Tuning an antibody Fv against a tail assembly chaperone

The target was a tail assembly chaperone from Hyphomicrobiales, possibly just one domain of it. Its site was mostly helical, offering both hydrophobic patches and acidic side chains. All structures and binding outcomes here were computed, and none were measured.

Target sequence: MEQIPDEPEPLPGAELYLSAFHDLSGDRQYGAMGGAGPIPWLALDRWAGRAGLDGDDFDRLVRMVRAVDAEWLADQAERAEAERQRQKRD

Starting Fv: VH: EVQLVESGGGLVQPGGSLRLSCAASGFFLSLYRMHWVRQAPGKGLEWVASIALFLGRISYADSVKGRFTISADTSKNTAYLQMNSLRAEDTAVYYCARLFAQESGGTILRGLDYWGQGTLVTVSS VL: DIQMTQSPSSLSASVGDRVTITCRASQSVSNAVAWYQQKPGSAPSLLIYSASYLQSGVPSRFSGSRSGTDFTLTISSLQPEDFATYYCQQNYSIRRLTFGQGTKVEIK

A model of the two together, with the target as the first chain:
């Protein structure tokens, strides 16, 4: 027996969107105080072009990556607030 | 259609264990922070735990820390709550919920936009 | 933890009344407060997020506002289907969410 039965693939879009998010995280802008900005739309557009995504697939990429990015930004904001509270106690 | 379905509740003796499941459909669980929230009979809502897989973030309420473990399986699009050392005060309906987040003009908008129907856990002698 | 103090704990009102429920945070939470409706026997559902944004599908008679650490849910003209318990919730600390104790609204 050289093959095991195929398990159902994970929802294929999740891995695509996480890959895009990770690839594009380096393109975000940061404010002077170190605050992270969102992944730029133009970066998403260029990434999608190289991946051959257009139409509804492009629209879905944007929605899914923005959802992941918003949660990442929320996590960054919470860490920044925790640091401000520590400094206020000093 | 976004849907969350909890299962695994039941009657258990103090000190016992149960594992709750939260099966998600209509969205990718790995892209969102997921929460467990419980409600004791006739009482208000109490946050229990959260997991954001893509961030590697897990958090617990003090009342359950060390006894409960939240986890998720992306291949099944399902979150779990392993409950050990159960006590009478853990009796509640347990809900799972999805935290939506949206960036808008430098502000992050957030809310628990979808909830399951809940599963009842009764801890009684 | 951030405490959310909700008042009143219950109220009775007639159809058509304007209803106001308040929630005070124990510290600044910016606009990161959501409001939920829970009907008997059902899970909570999101009404308002980020203090004042109306969730899709929620009737426009519901609104939210903020003044400092005070947050208000308003139902401009109470309807029979608005019989429910309402909860505020801070999500400023997304690792440790906290809810108000709830307000039960009874319709005469």
């Amino acid at each position: 027996m050289e093959q095991i039965p195929d398990e159902p693939e994970p929802l294929p879009g999740a891995e695509l969107y996480l890959s895009a998010f990770h690839d594009l995280s380096g393109d975000r802008q940061y404010g002077a105080m170190g605050g992270a900005g969102p992944i730029p739309w133009l970066a998403l557009d260029r990434w999608a072009g190289r991946a051959g995504l257009d139409g509804d697939d492009f629209d879905r990429l944007v929605r899914m990556v923005r959802a992941v990015d918003a949660e990442w930004l929320a996590d960054q904001a919470e860490r920044a607030e925790a640091e401000r509270q520590r400094q206020k106690r000093d | 259609e976004v849907q969350l379905v909890e299962s695994g509740g039941g009657l258990v003796q103090p000190g016992g264990s149960l594992r709750l499941s939260c099966a998600a459909s209509g969205f990718f669980l790995s892209l969102y922070r997921m929460h467990w929230v419980r409600q004791a009979p006739g009482k208000g809502l109490e946050w229990v735990a959260s997991i954001a897989l893509f961030l590697g973030r897990i958090s617990y309420a003090d009342s359950v820390k060390g006894r409960f473990t939240i986890s998720a399986d992306t291949s099944k699009n399902t979150a779990y709550l392993q409950m050990n050392s159960l006590r009478a005060e853990d009796t509640a309906v347990y809900y799972c919920a999805r935290l939506f987040a949206q960036e808008s003009g430098g502000t992050i908008l957030r809310g628990l936009d979808y909830w399951g129907q809940g599963t009842l856990v009764t801890v009684s002698s | 933890d951030i405490q959310m103090t909700q008042s009143p704990s219950s109220l009775s009102a007639s159809v058509g009344d304007r209803v106001t429920i308040t929630c005070r945070a124990s510290q600044s939470v910016s606009n990161a407060v959501a409001w939920y409706q829970q009907k008997p026997g059902s899970a909570p559902s999101l009404l308002i997020y980020s203090a004042s944004y109306l969730q899709s599908g929620v009737p426009s008679r519901f609104s939210g506002s903020r003044s400092g650490t005070d947050f208000t849910l308003t139902i401009s003209s109470l309807q029979p289907e608005d019989f429910a318990t309402y909860y505020c919730q801070q999500n400023y600390s997304i690792r440790r969410l906290t809810f108000g104790q709830g307000t039960k609204v009874e319709i005469k």

Binder residues are marked HC (heavy chain) or LC (light chain) and numbered sequentially along each chain; unmarked residues belong to the target. Each trial was compared with the baseline, the best design up to that point.

Trial 1 combined HC Phe28Asp in CDR-H1 with HC Arg57Thr in CDR-H2. The short version: likely much worse binding. HC Phe28 had rested on Gly13, Ala14 and Tyr17, and HC Arg57 had formed a salt bridge with Asp75. The variant could not be placed reliably on the target. Putting a charge on a nonpolar patch and removing an ion pair were both plausible costs.

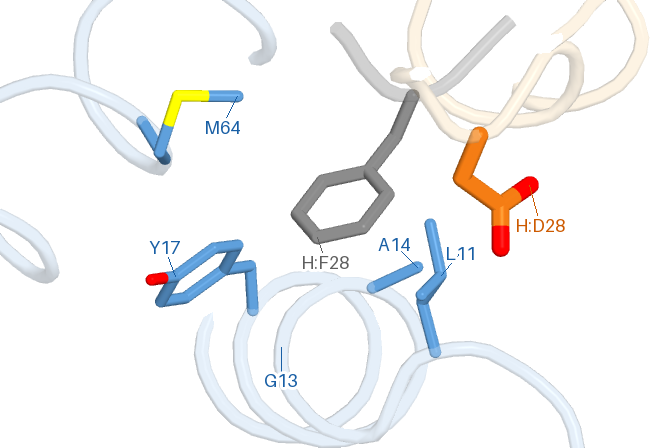
HC Phe28Asp near Gly13, Ala14 and Tyr17, with the old side chain gray, the new one orange and target residues blue. These views use one predicted model apiece and draw its polar contacts as dashes; the discussion ignores those that don't recur across predictions.

Trial 2 tried HC Ser30Gln in CDR-H1 and HC Ile108Leu in CDR-H3. Recognition of the target was predicted to continue about unaltered. The longer HC Gln30 settled against Ala14 and Leu18, which serine had only grazed, while HC residue 108 shifted from Leu73 and Ala74 to Ala70 and Glu71. Contacts with Met64, Ala70 and Pro38 slipped elsewhere, perhaps cancelling any gain. Neither change was kept.

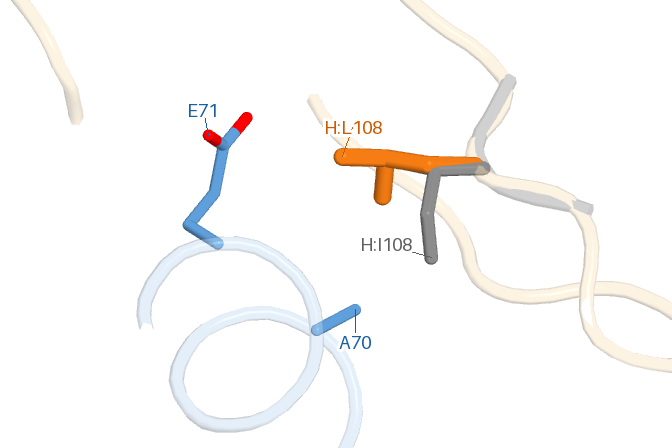
HC Ile108Leu near Ala70 and Glu71, with the old binder laid onto the new pose.

Trial 3 introduced HC Phe54Trp and HC Leu55Phe in CDR-H2, and predicted affinity fell sharply. HC Phe54 had lain against Val68 and Glu71, and HC Leu55 against Trp72 and Asp75. No convincing complex emerged. Enlarging two neighbours at once may have crowded the loop.

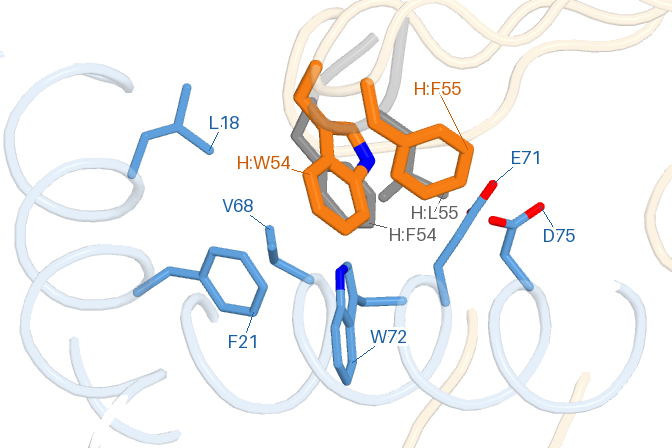
HC Phe54Trp and HC Leu55Phe near Val68, Glu71, Trp72 and Asp75.

Trial 4 paired HC Ile108Phe with LC Ser93Tyr in CDR-L3. The predicted direction for binding was steeply downward. HC Ile108 had nestled against Leu73 and Ala74, and LC Ser93 had hydrogen-bonded to Glu78. The new pose was too uncertain to read, though either ring might have been too bulky.

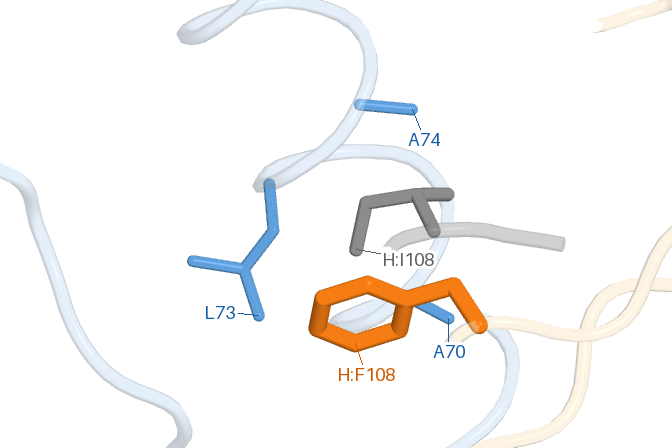
HC Ile108Phe near Ala70, Leu73 and Ala74.

Trial 5 made HC Arg33Tyr in CDR-H1 and LC Arg95Ile in CDR-L3. Under these changes, modelled affinity went far down. HC Arg33 had formed salt bridges with Glu71 and Asp75, and LC Arg95 with Glu78. No dependable pose remained. The pair stripped two positive charges from an acidic face, but their separate costs were unknown.

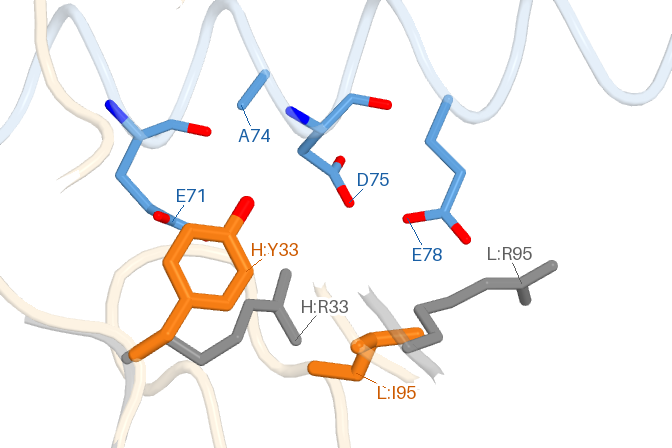
HC Arg33Tyr and LC Arg95Ile near Glu71, Asp75 and Glu78, with the variant laid onto the earlier pose.

Trial 6 tested HC Leu55Arg alone. In short: likely better binding. Arginine kept leucine's contacts with Trp72 and Asp75 and added a salt bridge to Asp75 and a hydrogen bond to Gln76, despite lying near the positive Arg79. HC Phe54 also reached Leu18. A polar residue probably suited this acidic spot better than leucine. This became the baseline.

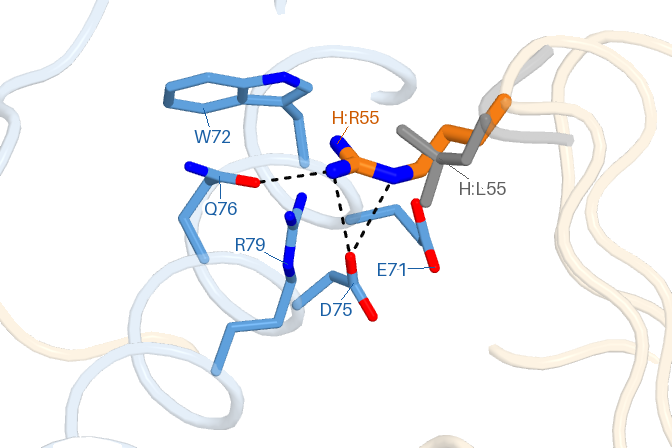
HC Leu55Arg near Trp72, Asp75, Gln76 and Arg79.

Trial 7 combined HC Ala101Thr in CDR-H3 with LC Arg95Leu. Recognition was expected to deteriorate badly. HC Ala101 had sat against Ala70, and LC Arg95 now bridged both Asp75 and Glu78 in the baseline. The variant found no clear placement. Threonine may have lacked room, or leucine may have been a poor neighbour for the acids.

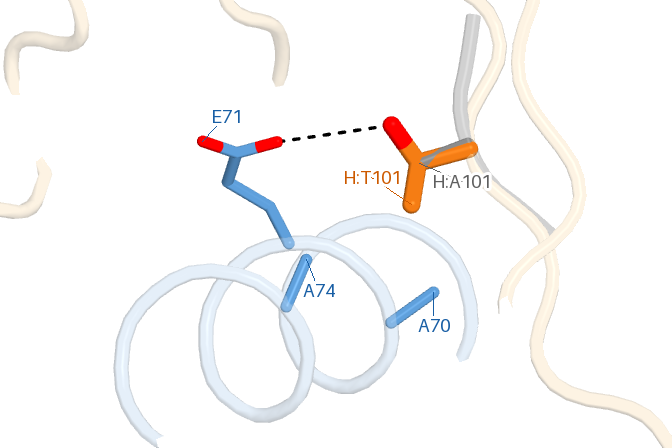
HC Ala101Thr near Ala70, Glu71 and Ala74.

Trial 8 introduced HC Glu103Ser in CDR-H3, and computed affinity dropped a long way. Glutamate had leaned on Pro38 and Leu73, whereas serine only brushed Ala70 and Leu73. HC Leu31, HC Ile108 and LC Ile94 each lost a contact too. Since glutamate had made no salt bridge to the target, its reach may have mattered more than its charge.

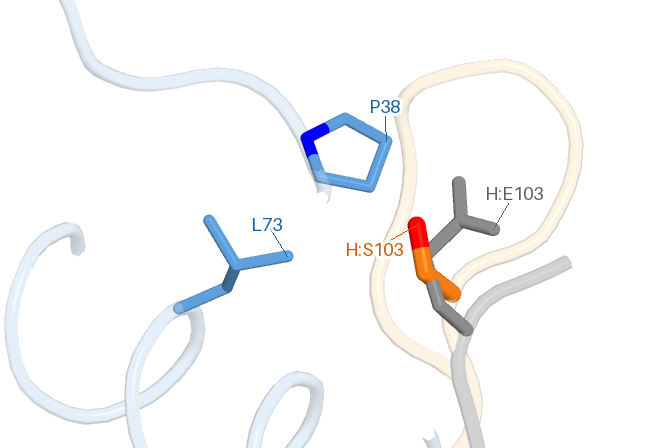
HC Glu103Ser near Pro38 and Leu73.

Trial 9 paired HC Ala52Pro in CDR-H2 with LC Arg95Lys. The predicted direction was strongly downward. HC Ala52 had only skimmed Glu71, while LC Arg95 had paired with Asp75 and Glu78. Although lysine preserved the charge, no trustworthy pose appeared. Proline may have distorted its loop, but the changes were not tested separately.

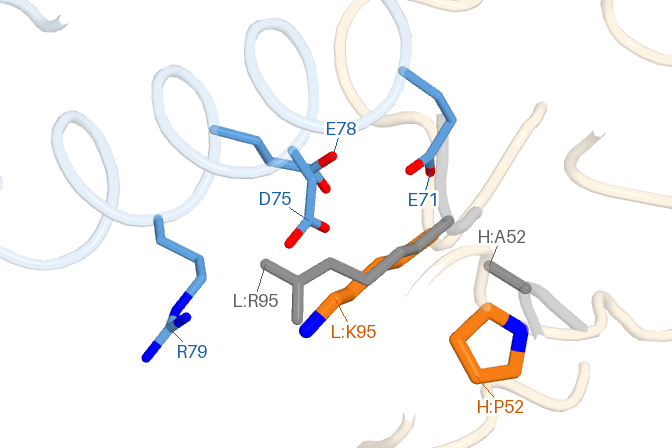
LC Arg95Lys and HC Ala52Pro near Glu71, Asp75 and Glu78, with the variant laid onto the earlier pose.

Trial 10 made HC Arg55Val and LC Ser93Thr, under which expected affinity went down heavily. The old residues had made polar contacts with Asp75 and Gln76, and with Glu78, respectively. The new complex was unresolved. Both replacements branch close to the backbone, which might have been awkward in either loop.

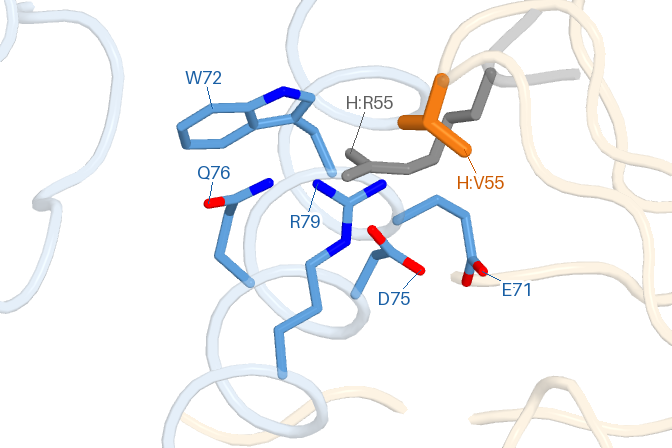
HC Arg55Val near Trp72, Asp75 and Gln76.

Trial 11 tested HC Leu31Ile in CDR-H1. The short version: likely no real change. Leucine had touched Ala14, Tyr17, Leu18, Met64 and Val68, while isoleucine kept only Leu18 and Val68. Those two may have been the contacts that mattered. The baseline kept leucine.

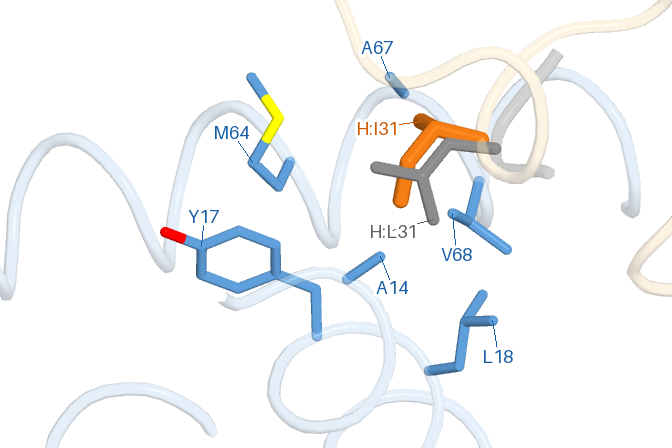
HC Leu31Ile near Ala14, Tyr17, Leu18, Met64 and Val68.

Trial 12 tried HC Arg55Ser, and recognition was predicted to stay about the same. Serine made no lasting target contact, giving up Trp72, Asp75 and Gln76. Meanwhile HC Arg33 gained a backbone hydrogen bond with Glu71, and HC Ala101 also reached Glu71. The salt bridge therefore looked dispensable, and the earlier gain may have come partly from removing leucine. Arginine stayed.

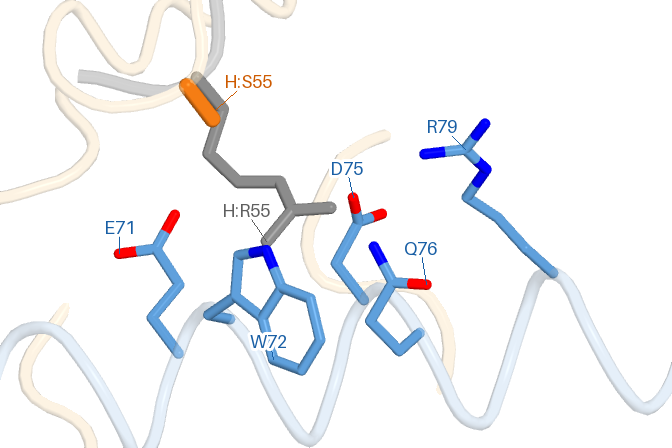
HC Arg55Ser near Trp72, Asp75 and Gln76.

Trial 13 introduced LC Ser93Val and LC Ile94Val, and modelled affinity fell steeply. LC Ser93 had hydrogen-bonded to Glu78, while LC Ile94 had covered Glu71, Ala74 and Asp75 and made a backbone hydrogen bond with Glu78. No credible pose survived. Losing the hydroxyl, shortening the hydrophobic side chain, or both could have been responsible.

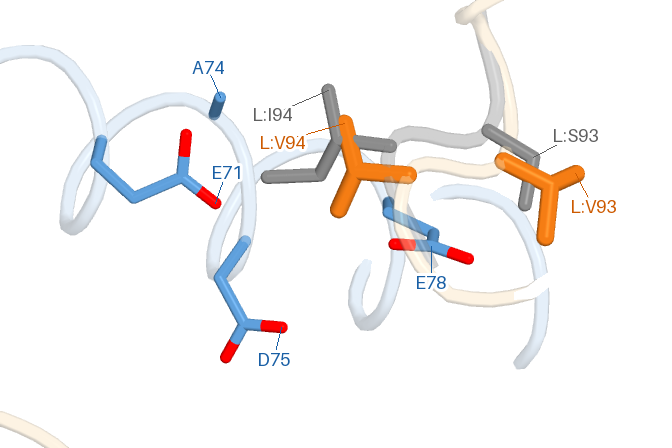
LC Ser93Val and LC Ile94Val near Glu71, Ala74, Asp75 and Glu78.

Trial 14 combined HC Phe54Trp with LC Arg95Ser. The predicted direction was upward. Tryptophan retained Leu18, Val68 and Glu71 and extended to Phe21 and Trp72, plausibly filling the hydrophobic patch more fully. LC Ser95 traded salt bridges for side-chain and backbone hydrogen bonds with Glu78. Neither change could take sole credit, but tryptophan could evidently fit, and LC residue 95 needed no charge in this setting. Both entered the baseline.

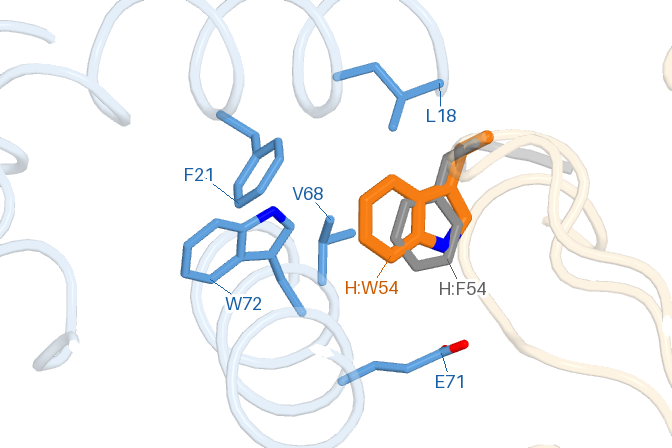
HC Phe54Trp near Leu18, Phe21, Val68, Glu71 and Trp72.

Trial 15 made HC Ala52Val and HC Leu53Ala in CDR-H2, under which computed affinity went up. HC residue 52 still only skimmed Glu71, and HC residue 53 had no stable target contact before or after, so direct contacts did not explain the gain. The loop may have resettled: HC Trp54 left Glu71 and reached His22, while HC Tyr32 in CDR-H1 regained Ala67. Both changes were kept.

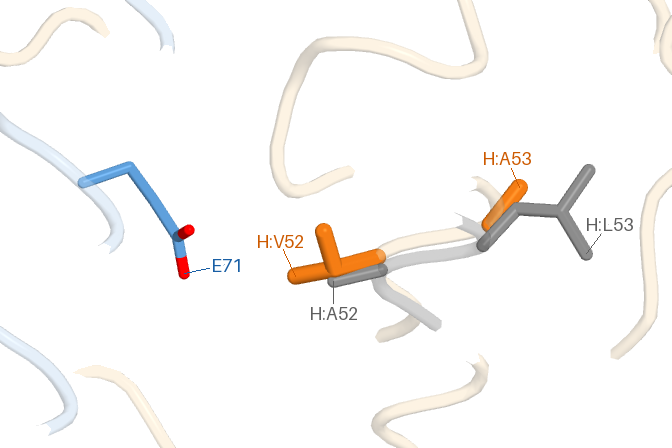
HC Ala52Val and HC Leu53Ala, shown with Glu71.

Trial 16 tested HC Phe28Leu. In brief: likely little change in binding. Leucine lost Pro12 but held Gly13, Ala14 and Tyr17, suggesting that a nonpolar side chain sufficed without a ring. Phenylalanine stayed.

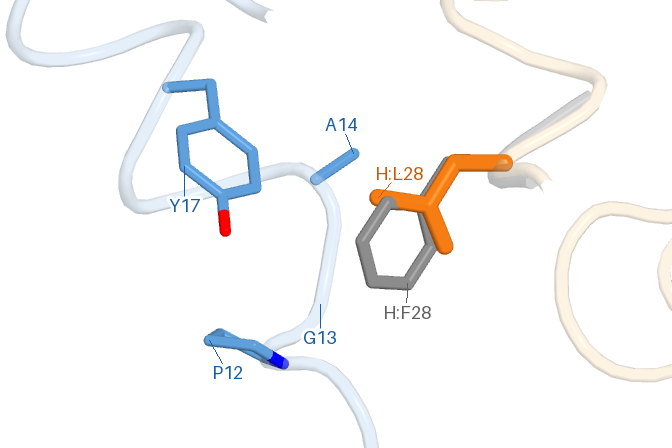
HC Phe28Leu near Pro12, Gly13, Ala14 and Tyr17.

The best design came from trial 15 and carried HC Ala52Val, HC Leu53Ala, HC Phe54Trp, HC Leu55Arg and LC Arg95Ser. It was predicted to bind far better than the starting Fv, with a confidently modelled interface.

Final Fv: VH: EVQLVESGGGLVQPGGSLRLSCAASGFFLSLYRMHWVRQAPGKGLEWVASIVAWRGRISYADSVKGRFTISADTSKNTAYLQMNSLRAEDTAVYYCARLFAQESGGTILRGLDYWGQGTLVTVSS VL: DIQMTQSPSSLSASVGDRVTITCRASQSVSNAVAWYQQKPGSAPSLLIYSASYLQSGVPSRFSGSRSGTDFTLTISSLQPEDFATYYCQQNYSISRLTFGQGTKVEIK

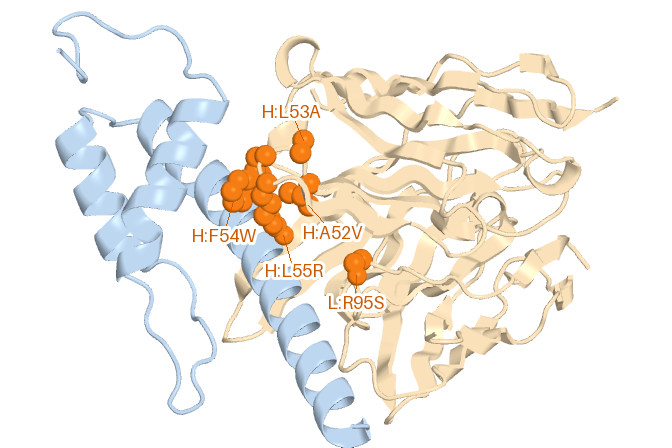
The whole final complex, with the target pale blue, the binder pale orange and side chains that differ from the start as orange spheres.

On the target's hydrophobic side, the predictions favored phenylalanine or leucine at HC 28 against Tyr17, leucine or isoleucine at HC 31 against Leu18 and Val68, and tryptophan at HC 54 against Leu18, Phe21 and His22. The best model also laid HC Ala101, HC Ile108 and LC Ile94 along the helix around Ala70 and Ala74.

On the acidic side, it met Glu71 and Asp75 with HC Arg33 and HC Arg55, backed by HC Arg57 at Asp75, though serine served about as well at HC 55. Glu78 took hydrogen bonds from LC Ser93, LC Ser95 and the LC Ile94 backbone.

The clearest predicted thing to avoid was shortening HC Glu103 to serine beside Pro38. The predictions also disfavored replacing LC Ser93, putting hydrophobic residues at LC 95, and using phenylalanine or valine at HC 55, although those warnings all came from paired changes.